Mutating a nanobody against a Streptomyces peptidoglycan-binding domain

The target, a peptidoglycan-binding domain-containing protein from Streptomyces: MNTGLGPAGSVDDAPVLARGDRGNNVLDLQRRLRTAGIGTAPLDGVYGQPTEAAVQNYQALRGIRTDPSGVYGPDTRAVLEAET

The starting nanobody, numbered sequentially along its chain: QVQLVESGGGSVQAGGSLRLSCAASGSTLRILTVGWFRQAPGKEREGVAALQVILGRTYYADSVKGRFTVSLDNAKNTVYLQMNSLKPEDTALYYCAASHKVVSPEFREEDADYWGQGTQVTVSA

The predicted pose of the binder on its target:
């Protein structure tokens, strides 16, 4: 399940994901990126350079400039989850 | 395709209030910013208010801050502009606009992908 994420319905517990992270949260991100049309996102649960680039591409596609480039922050998460 | 239809324009005396509506239809899933522009006679069209659909942040032109409020009713796919304390200088054709991008801080004319036909607001002294 979602290790490293807090339980649903408590506090704001969605983690920022970035280069170097790994696990089920990263895999969920990768699946959502593919669903949103970023076909280059890997599905290995590893936030390496290809995942960083896929997040950068998604951010450019949606005009998201409030999270750091290539970093899966709160604005990028909110927009991606709303369309996936 | 997204279609935007404004309503609620009209004539009002200075100090009065009006609420504009913008009904959105079509493929609205990827609309991330909505907002209002206005064009007074002889002037360039200017941004008035904007709302980021998912993120909830708002922007207002300095000339309308504290008097105008933009809001969204997701269930009706309708954006509102509540205009209070209206002044003759607010007289203009008001346009609804929408964008596929998160636009920050201000919603500029070149960011808009879709436009409504406009609704006239006239404020008499």
């Amino acid at each position: 399940m979602n290790t490293g994420l807090g339980p649903a319905g408590s506090v704001d517990d969605a983690p920022v994901l970035a280069r170097g992270d790994r696990g089920n949260n990263v895999l969920d991100l990768q699946r959502r990126l593919r669903t949103a049309g970023i076909g280059t996102a890997p599905l290995d649960g590893v936030y390496g350079q290809p995942t960083e680039a896929a997040v950068q591409n998604y951010q450019a596609l949606r005009g998201i400039r409030t999270d750091p480039s290539g970093v899966y922050g709160p604005d990028t998460r909110a927009v991606l989850e709303a369309e996936t | 395709q997204v279609q935007l239809v404004e309503s609620g324009g009209g004539s009002v005396q200075a100090g009065g209030s009006l609420r504009l509506s913008c009904a959105a239809s079509g493929s609205t899933l990827r609309i991330l910013t909505v907002g209002w522009f206005r064009q007074a006679p002889g002037k360039e069209r200017e941004g008035v208010a904007a709302l980021q659909v998912i993120l909830g942040r708002t922007y207002y032109a300095d000339s309308v801050k504290g008097r105008f409020t933009v809001s969204l009713d997701n269930a009706k796919n309708t954006v509102y502009l509540q205009m209070n304390s209206l002044k003759p200088e607010d007289t203009a054709l008001y346009y609804c606009a929408a964008s596929h991008k998160v636009v920050s801080p201000e919603f500029r004319e070149e960011d808009a992908d879709y436009w409504g036909q406009g609704t006239q607001v006239t404020v008499s002294a």

All structures and binding changes here are computed predictions, and none has been checked by measurement.

Problem 1. The binder's Leu55, in CDR2, rests against the target's Asp75 and Val79. Is the L55N mutant predicted to hold onto the target as well as the starting design?

Solution. No, far less well. No reliable bound arrangement emerges. Asparagine is close to leucine in size but polar, so the likely cost is the loss of a hydrophobic cover for Val79. The starting design remains the current lead.

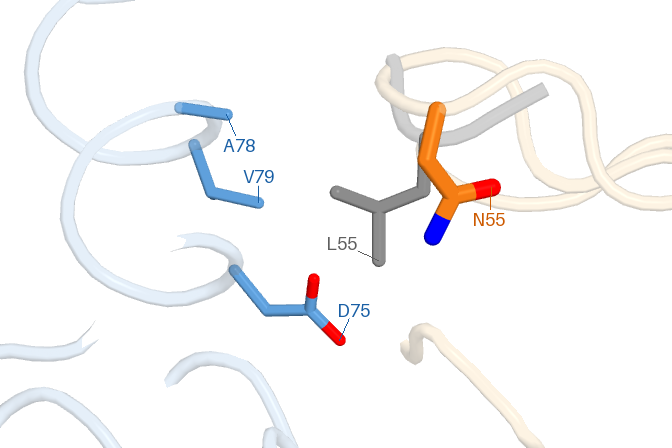
L55N laid onto the earlier pose near target Asp75, Ala78 and Val79, with the old side chain gray, the new one orange and target residues blue. The close-ups each come from a single predicted structure, whose polar contacts are dashed; only those that persist from model to model count as bonds in the text.

Problem 2. In the binder's CDR3, Val102 makes a backbone-to-backbone hydrogen bond with target Arg62 and leans on Ile64. Label V102D as a predicted gain, loss or neutral change for binding.

Solution. Loss, and the mutation is dropped. The mutant cannot be placed on the target with confidence. Aspartate could still supply the backbone bond, but its charge is probably a poor neighbour for the nonpolar Ile64.

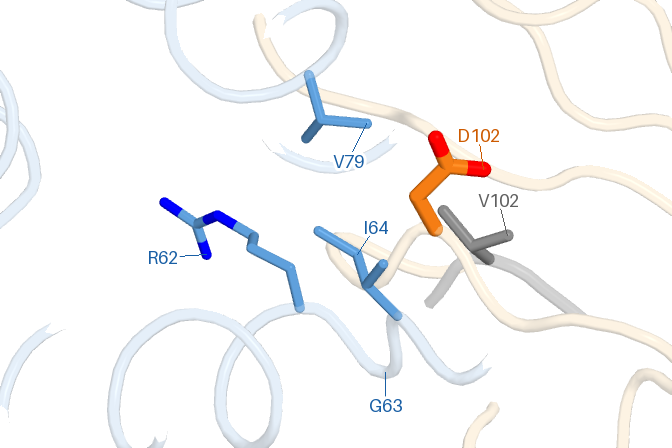
V102D beside target Arg62, Gly63, Ile64 and Val79.

Problem 3. How might V102F, which replaces the same valine next to target Arg62 and Ile64, affect recognition?

Solution. Predicted recognition suffers, so valine stays. The pose is again uncertain. Since a charged group and a large ring both fail, this site seems to need a side chain that is compact as well as nonpolar.

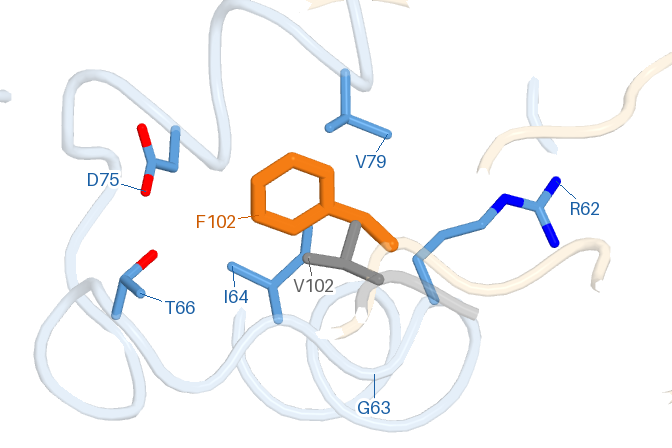
V102F among target Arg62, Gly63, Ile64, Thr66, Asp75 and Val79.

Problem 4. The binder's Arg30, in CDR1, forms a salt bridge with target Glu83 but also lies near the like-charged Arg62. What would you expect from R30K?

Solution. Expect roughly unchanged binding, and the current lead stands. Lysine remains near Arg62 and loses the salt bridge, which suggests that the bridge contributes little.

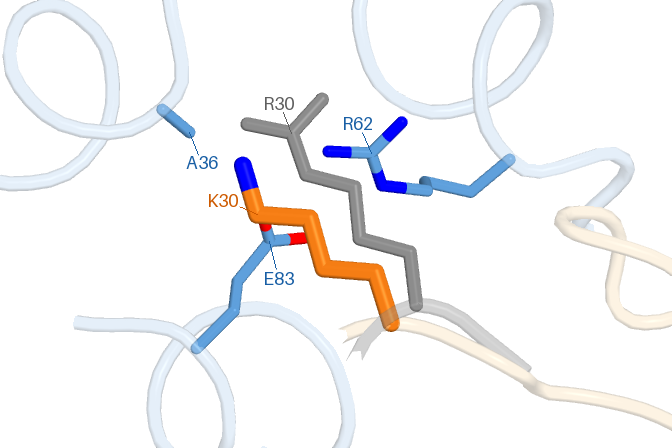
R30K with target Ala36, Arg62 and Glu83.

Problem 5. The binder's Ile54, in CDR2, lies against Ala78 and Ala82 on a target helix. Comment on whether I54E favours or disfavours binding.

Solution. It is predicted to do neither, and is not kept. The binder shifts, with Glu54 touching Ala82 but not Ala78, while binder Lys101 gains a hydrogen bond to the backbone of target Ala60. That bond may offset the lost packing.

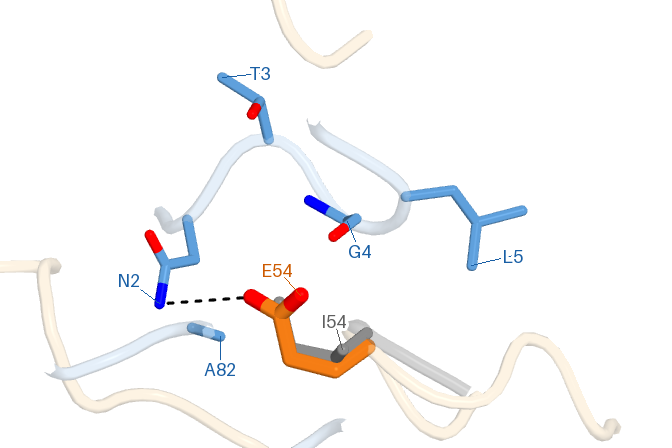
I54E near target Asn2, Thr3, Gly4, Leu5 and Ala82, with the old binder laid onto the new pose.

Problem 6. The binder's Lys101, in CDR3, lies along target Arg62. Is the K101Y mutant predicted to hold on as well as the current lead?

Solution. No, it holds on less well, and lysine is retained. No dependable pose is found. A rigid ring may fit poorly where a slim, flexible chain can follow the surface, and it also removes an amino group that can bond to backbone carbonyls.

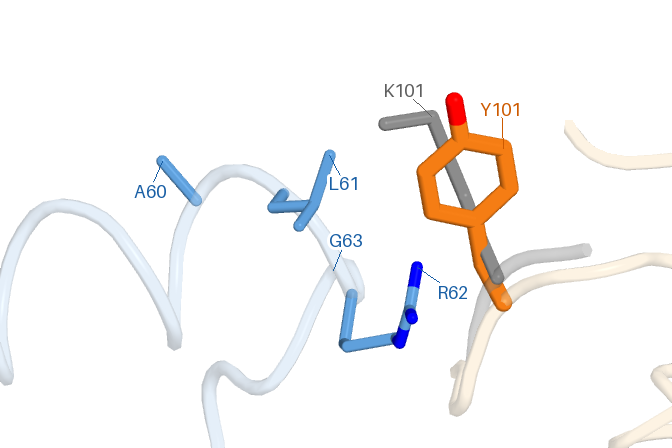
K101Y beside target Ala60, Leu61, Arg62 and Gly63.

Problem 7. Return to the binder's Ile54, which contacts target Ala78 and Ala82. Label I54V as a predicted gain, loss or neutral change.

Solution. Gain, and this mutant becomes the current lead. The pose shifts, and Val54 touches Val79 as well as both alanines. Valine is isoleucine minus one carbon, and the shorter branch plausibly lets CDR2 settle more snugly against the helix.

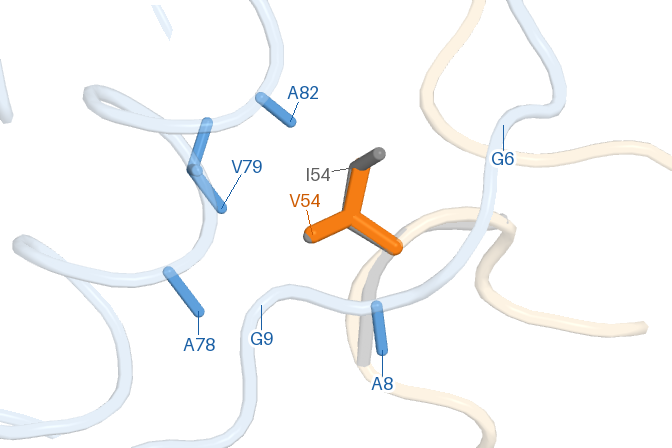
I54V with target Gly6, Ala8, Gly9, Ala78, Val79 and Ala82, the old binder laid onto the new pose.

Problem 8. The binder's Leu29, in CDR1, has no lasting contact with the target. What does L29Y do to recognition?

Solution. Recognition is predicted to suffer, so Leu29 stays. Tyrosine only grazes Asn2, Thr3 and Gly4 at the start of the target chain. These contacts do not explain the loss, though leucine may help to shape its own loop.

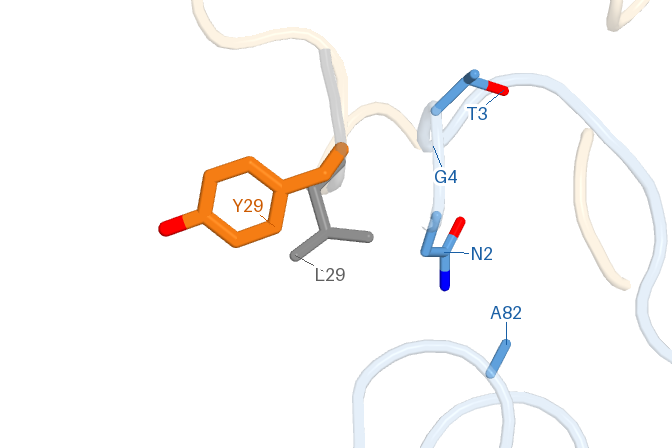
L29Y near target Asn2, Thr3, Gly4 and Ala82.

Problem 9. In the current lead, Arg30 presses against the like-charged target Arg62 and pairs with Glu83. What would you expect if R30G removed its side chain?

Solution. Expect about the same binding, so the mutation is not adopted. The pose moves, and Gly30 has no persistent target contact. Attraction and repulsion may have roughly cancelled, or both may be weak.

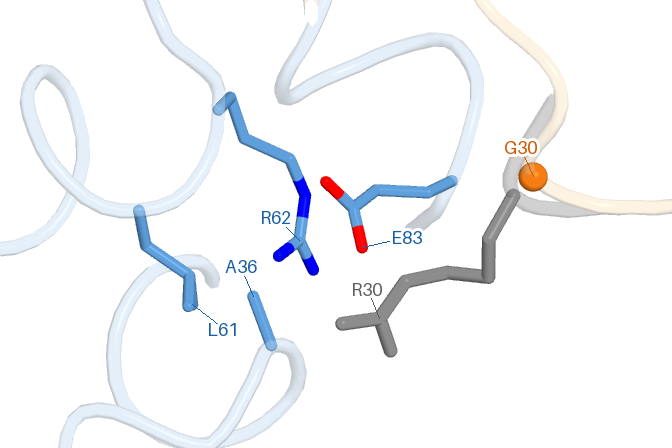
R30G with target Ala36, Leu61, Arg62 and Glu83.

Problem 10. The binder's Leu55 still sits on target Asp75 and Val79. Comment on whether L55I favours or disfavours binding.

Solution. It disfavours predicted binding and is set aside. Isoleucine reaches the same residues, but from a shifted pose. It branches nearer the backbone than leucine does, so shape appears to matter here along with hydrophobicity.

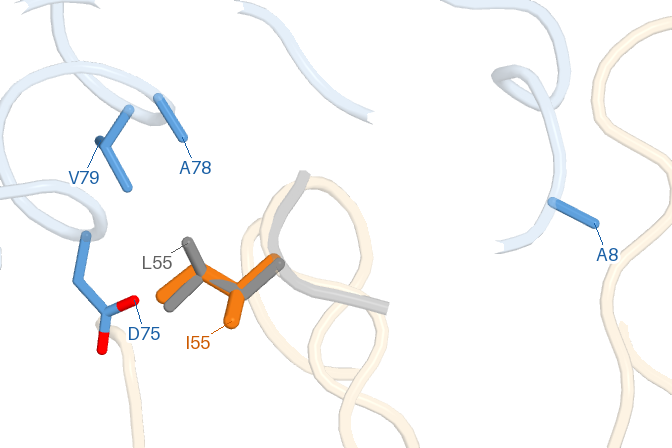
L55I beside target Ala8, Asp75, Ala78 and Val79.

Problem 11. The binder's Val54 contacts target Ala78, Val79 and Ala82. Is the V54L mutant predicted to hold on as well?

Solution. No, much less well, and Val54 stays. The mutant has no trustworthy pose. Size alone cannot be the reason, as isoleucine and glutamate are both accommodated. Leucine's fork, further from the backbone, may crowd the helix where valine's near branch or glutamate's flexible stem does not.

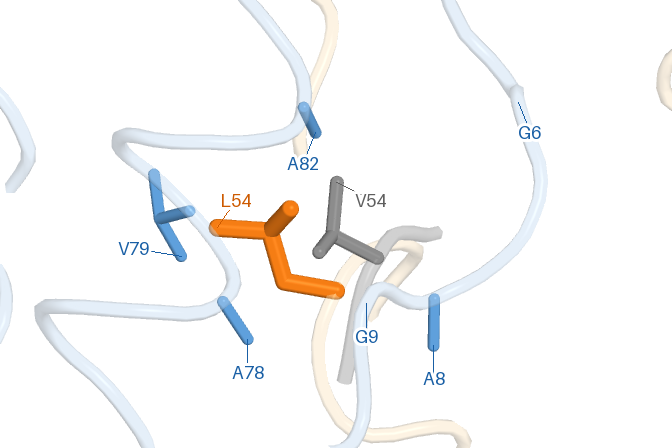
V54L laid onto the earlier pose, near target Gly6, Ala8, Gly9, Ala78, Val79 and Ala82.

Problem 12. The binder's Pro105, in CDR3, makes no sustained contact with the target. Label P105G as a predicted gain, loss or neutral change.

Solution. Gain, and the current lead now carries I54V and P105G. Gly105 also stays clear of the target, so contacts offer no explanation. Freeing the backbone from proline's ring might help CDR3 take up its bound shape.

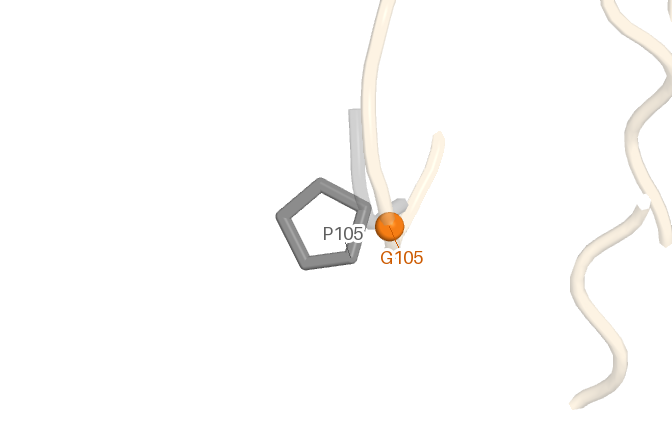
P105G, with no target residue close enough to draw.

Problem 13. The binder's His100, in CDR3, just brushes target Arg62. How does H100L affect recognition?

Solution. Predicted recognition improves, and H100L joins the current lead. Leu100 has no regular target contact, and the salt bridge from binder Arg30 to target Glu83 disappears. Neither accounts for the gain, which may arise within the binder's own loop.

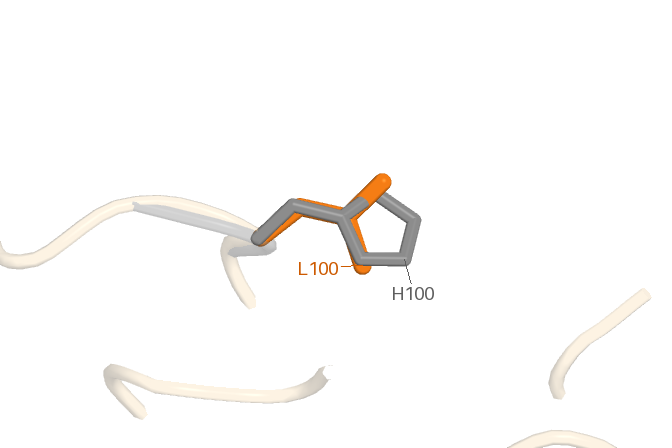
H100L, with no target residue near enough to show.

Problem 14. The binder's Arg30 now lies near target Arg62 without pairing with Glu83. What would you expect from R30K in this setting?

Solution. Expect little change in binding, and Arg30 is left in place. The pose shifts, and lysine makes no stable contact. As before, the side chain at this position seems to matter little.

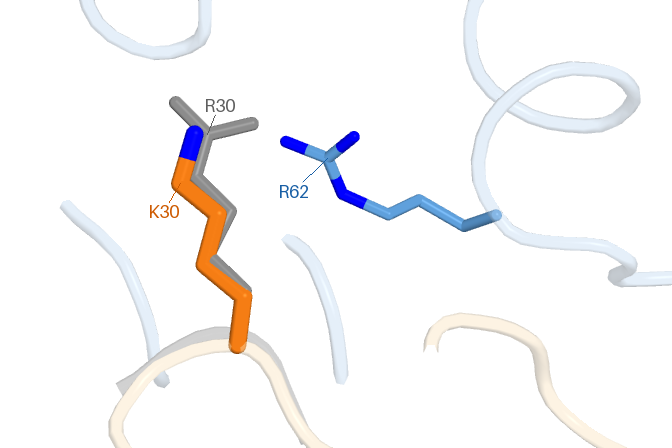
R30K near target Arg62.

Problem 15. With I54V, H100L and P105G present, binder Leu55 continues to cover target Asp75 and Val79. Comment on whether L55N favours or disfavours binding here.

Solution. It strongly disfavours predicted binding, so leucine stays. Once more there is no credible pose. The gains elsewhere apparently cannot replace this hydrophobic contact.

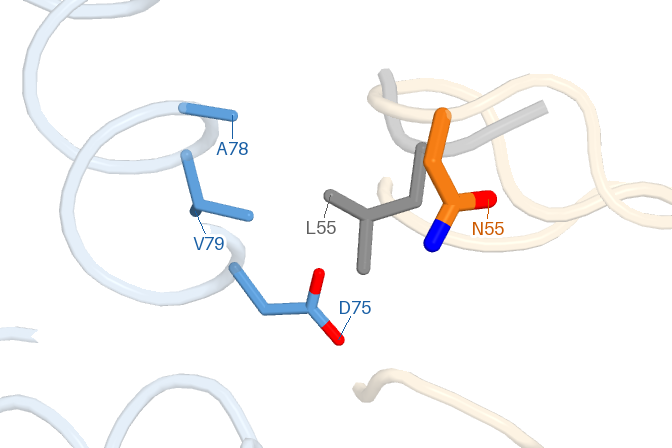
L55N laid onto the earlier pose, beside target Asp75, Ala78 and Val79.

Problem 16. The binder's Val103, in CDR3, is not in consistent contact with the target. Is the V103L mutant predicted to hold on as well as the current lead?

Solution. No, it holds on less well and is discarded. Leu103 makes no lasting contact either, but binder Lys101 stops packing against target Gly63. The larger side chain may disturb the loop that positions it.

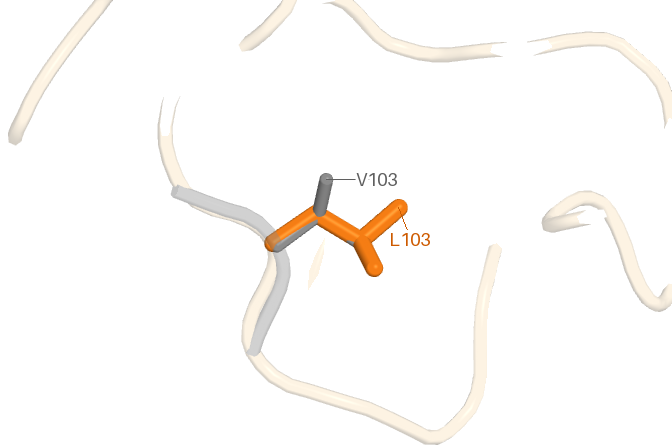
V103L, with no target residue within drawing range.

The best design overall carries I54V, H100L and P105G. It is predicted to bind far better than the start, with a confidently modelled interface.

Its sequence is: QVQLVESGGGSVQAGGSLRLSCAASGSTLRILTVGWFRQAPGKEREGVAALQVVLGRTYYADSVKGRFTVSLDNAKNTVYLQMNSLKPEDTALYYCAASLKVVSGEFREEDADYWGQGTQVTVSA

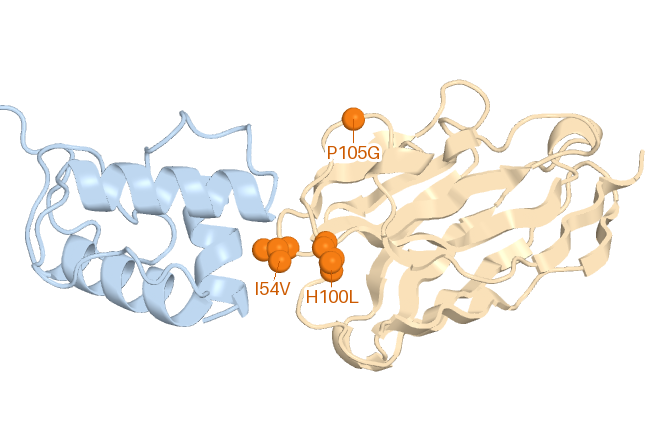
The whole final complex, with the target pale blue, the binder pale orange and the side chains that differ from the start as orange spheres.

On the target helix bearing Asp75, Ala78, Val79 and Ala82, the predictions favour closely fitted nonpolar side chains from the binder: valine at 54 and leucine at 55. Binder Arg57 pairs with target Asp75, and binder Leu32 lies across target Arg62 and Val79, though neither binder position was varied.

Around target Arg62, they favour backbone recognition by CDR3. The compact Val102 bonds backbone to backbone with Arg62, while the flexible Lys101 lies against Arg62 and Gly63 and hydrogen-bonds to the backbone of Ala60 and Leu61. Leucine at binder position 100 and glycine at 105 seem to help indirectly, and position 30 tolerates both lysine and glycine.

Above all, the predictions argue against asparagine at binder position 55 and leucine at 54. They also disfavour isoleucine at 55, aspartate or phenylalanine at 102, tyrosine at 29 or 101, and leucine at 103.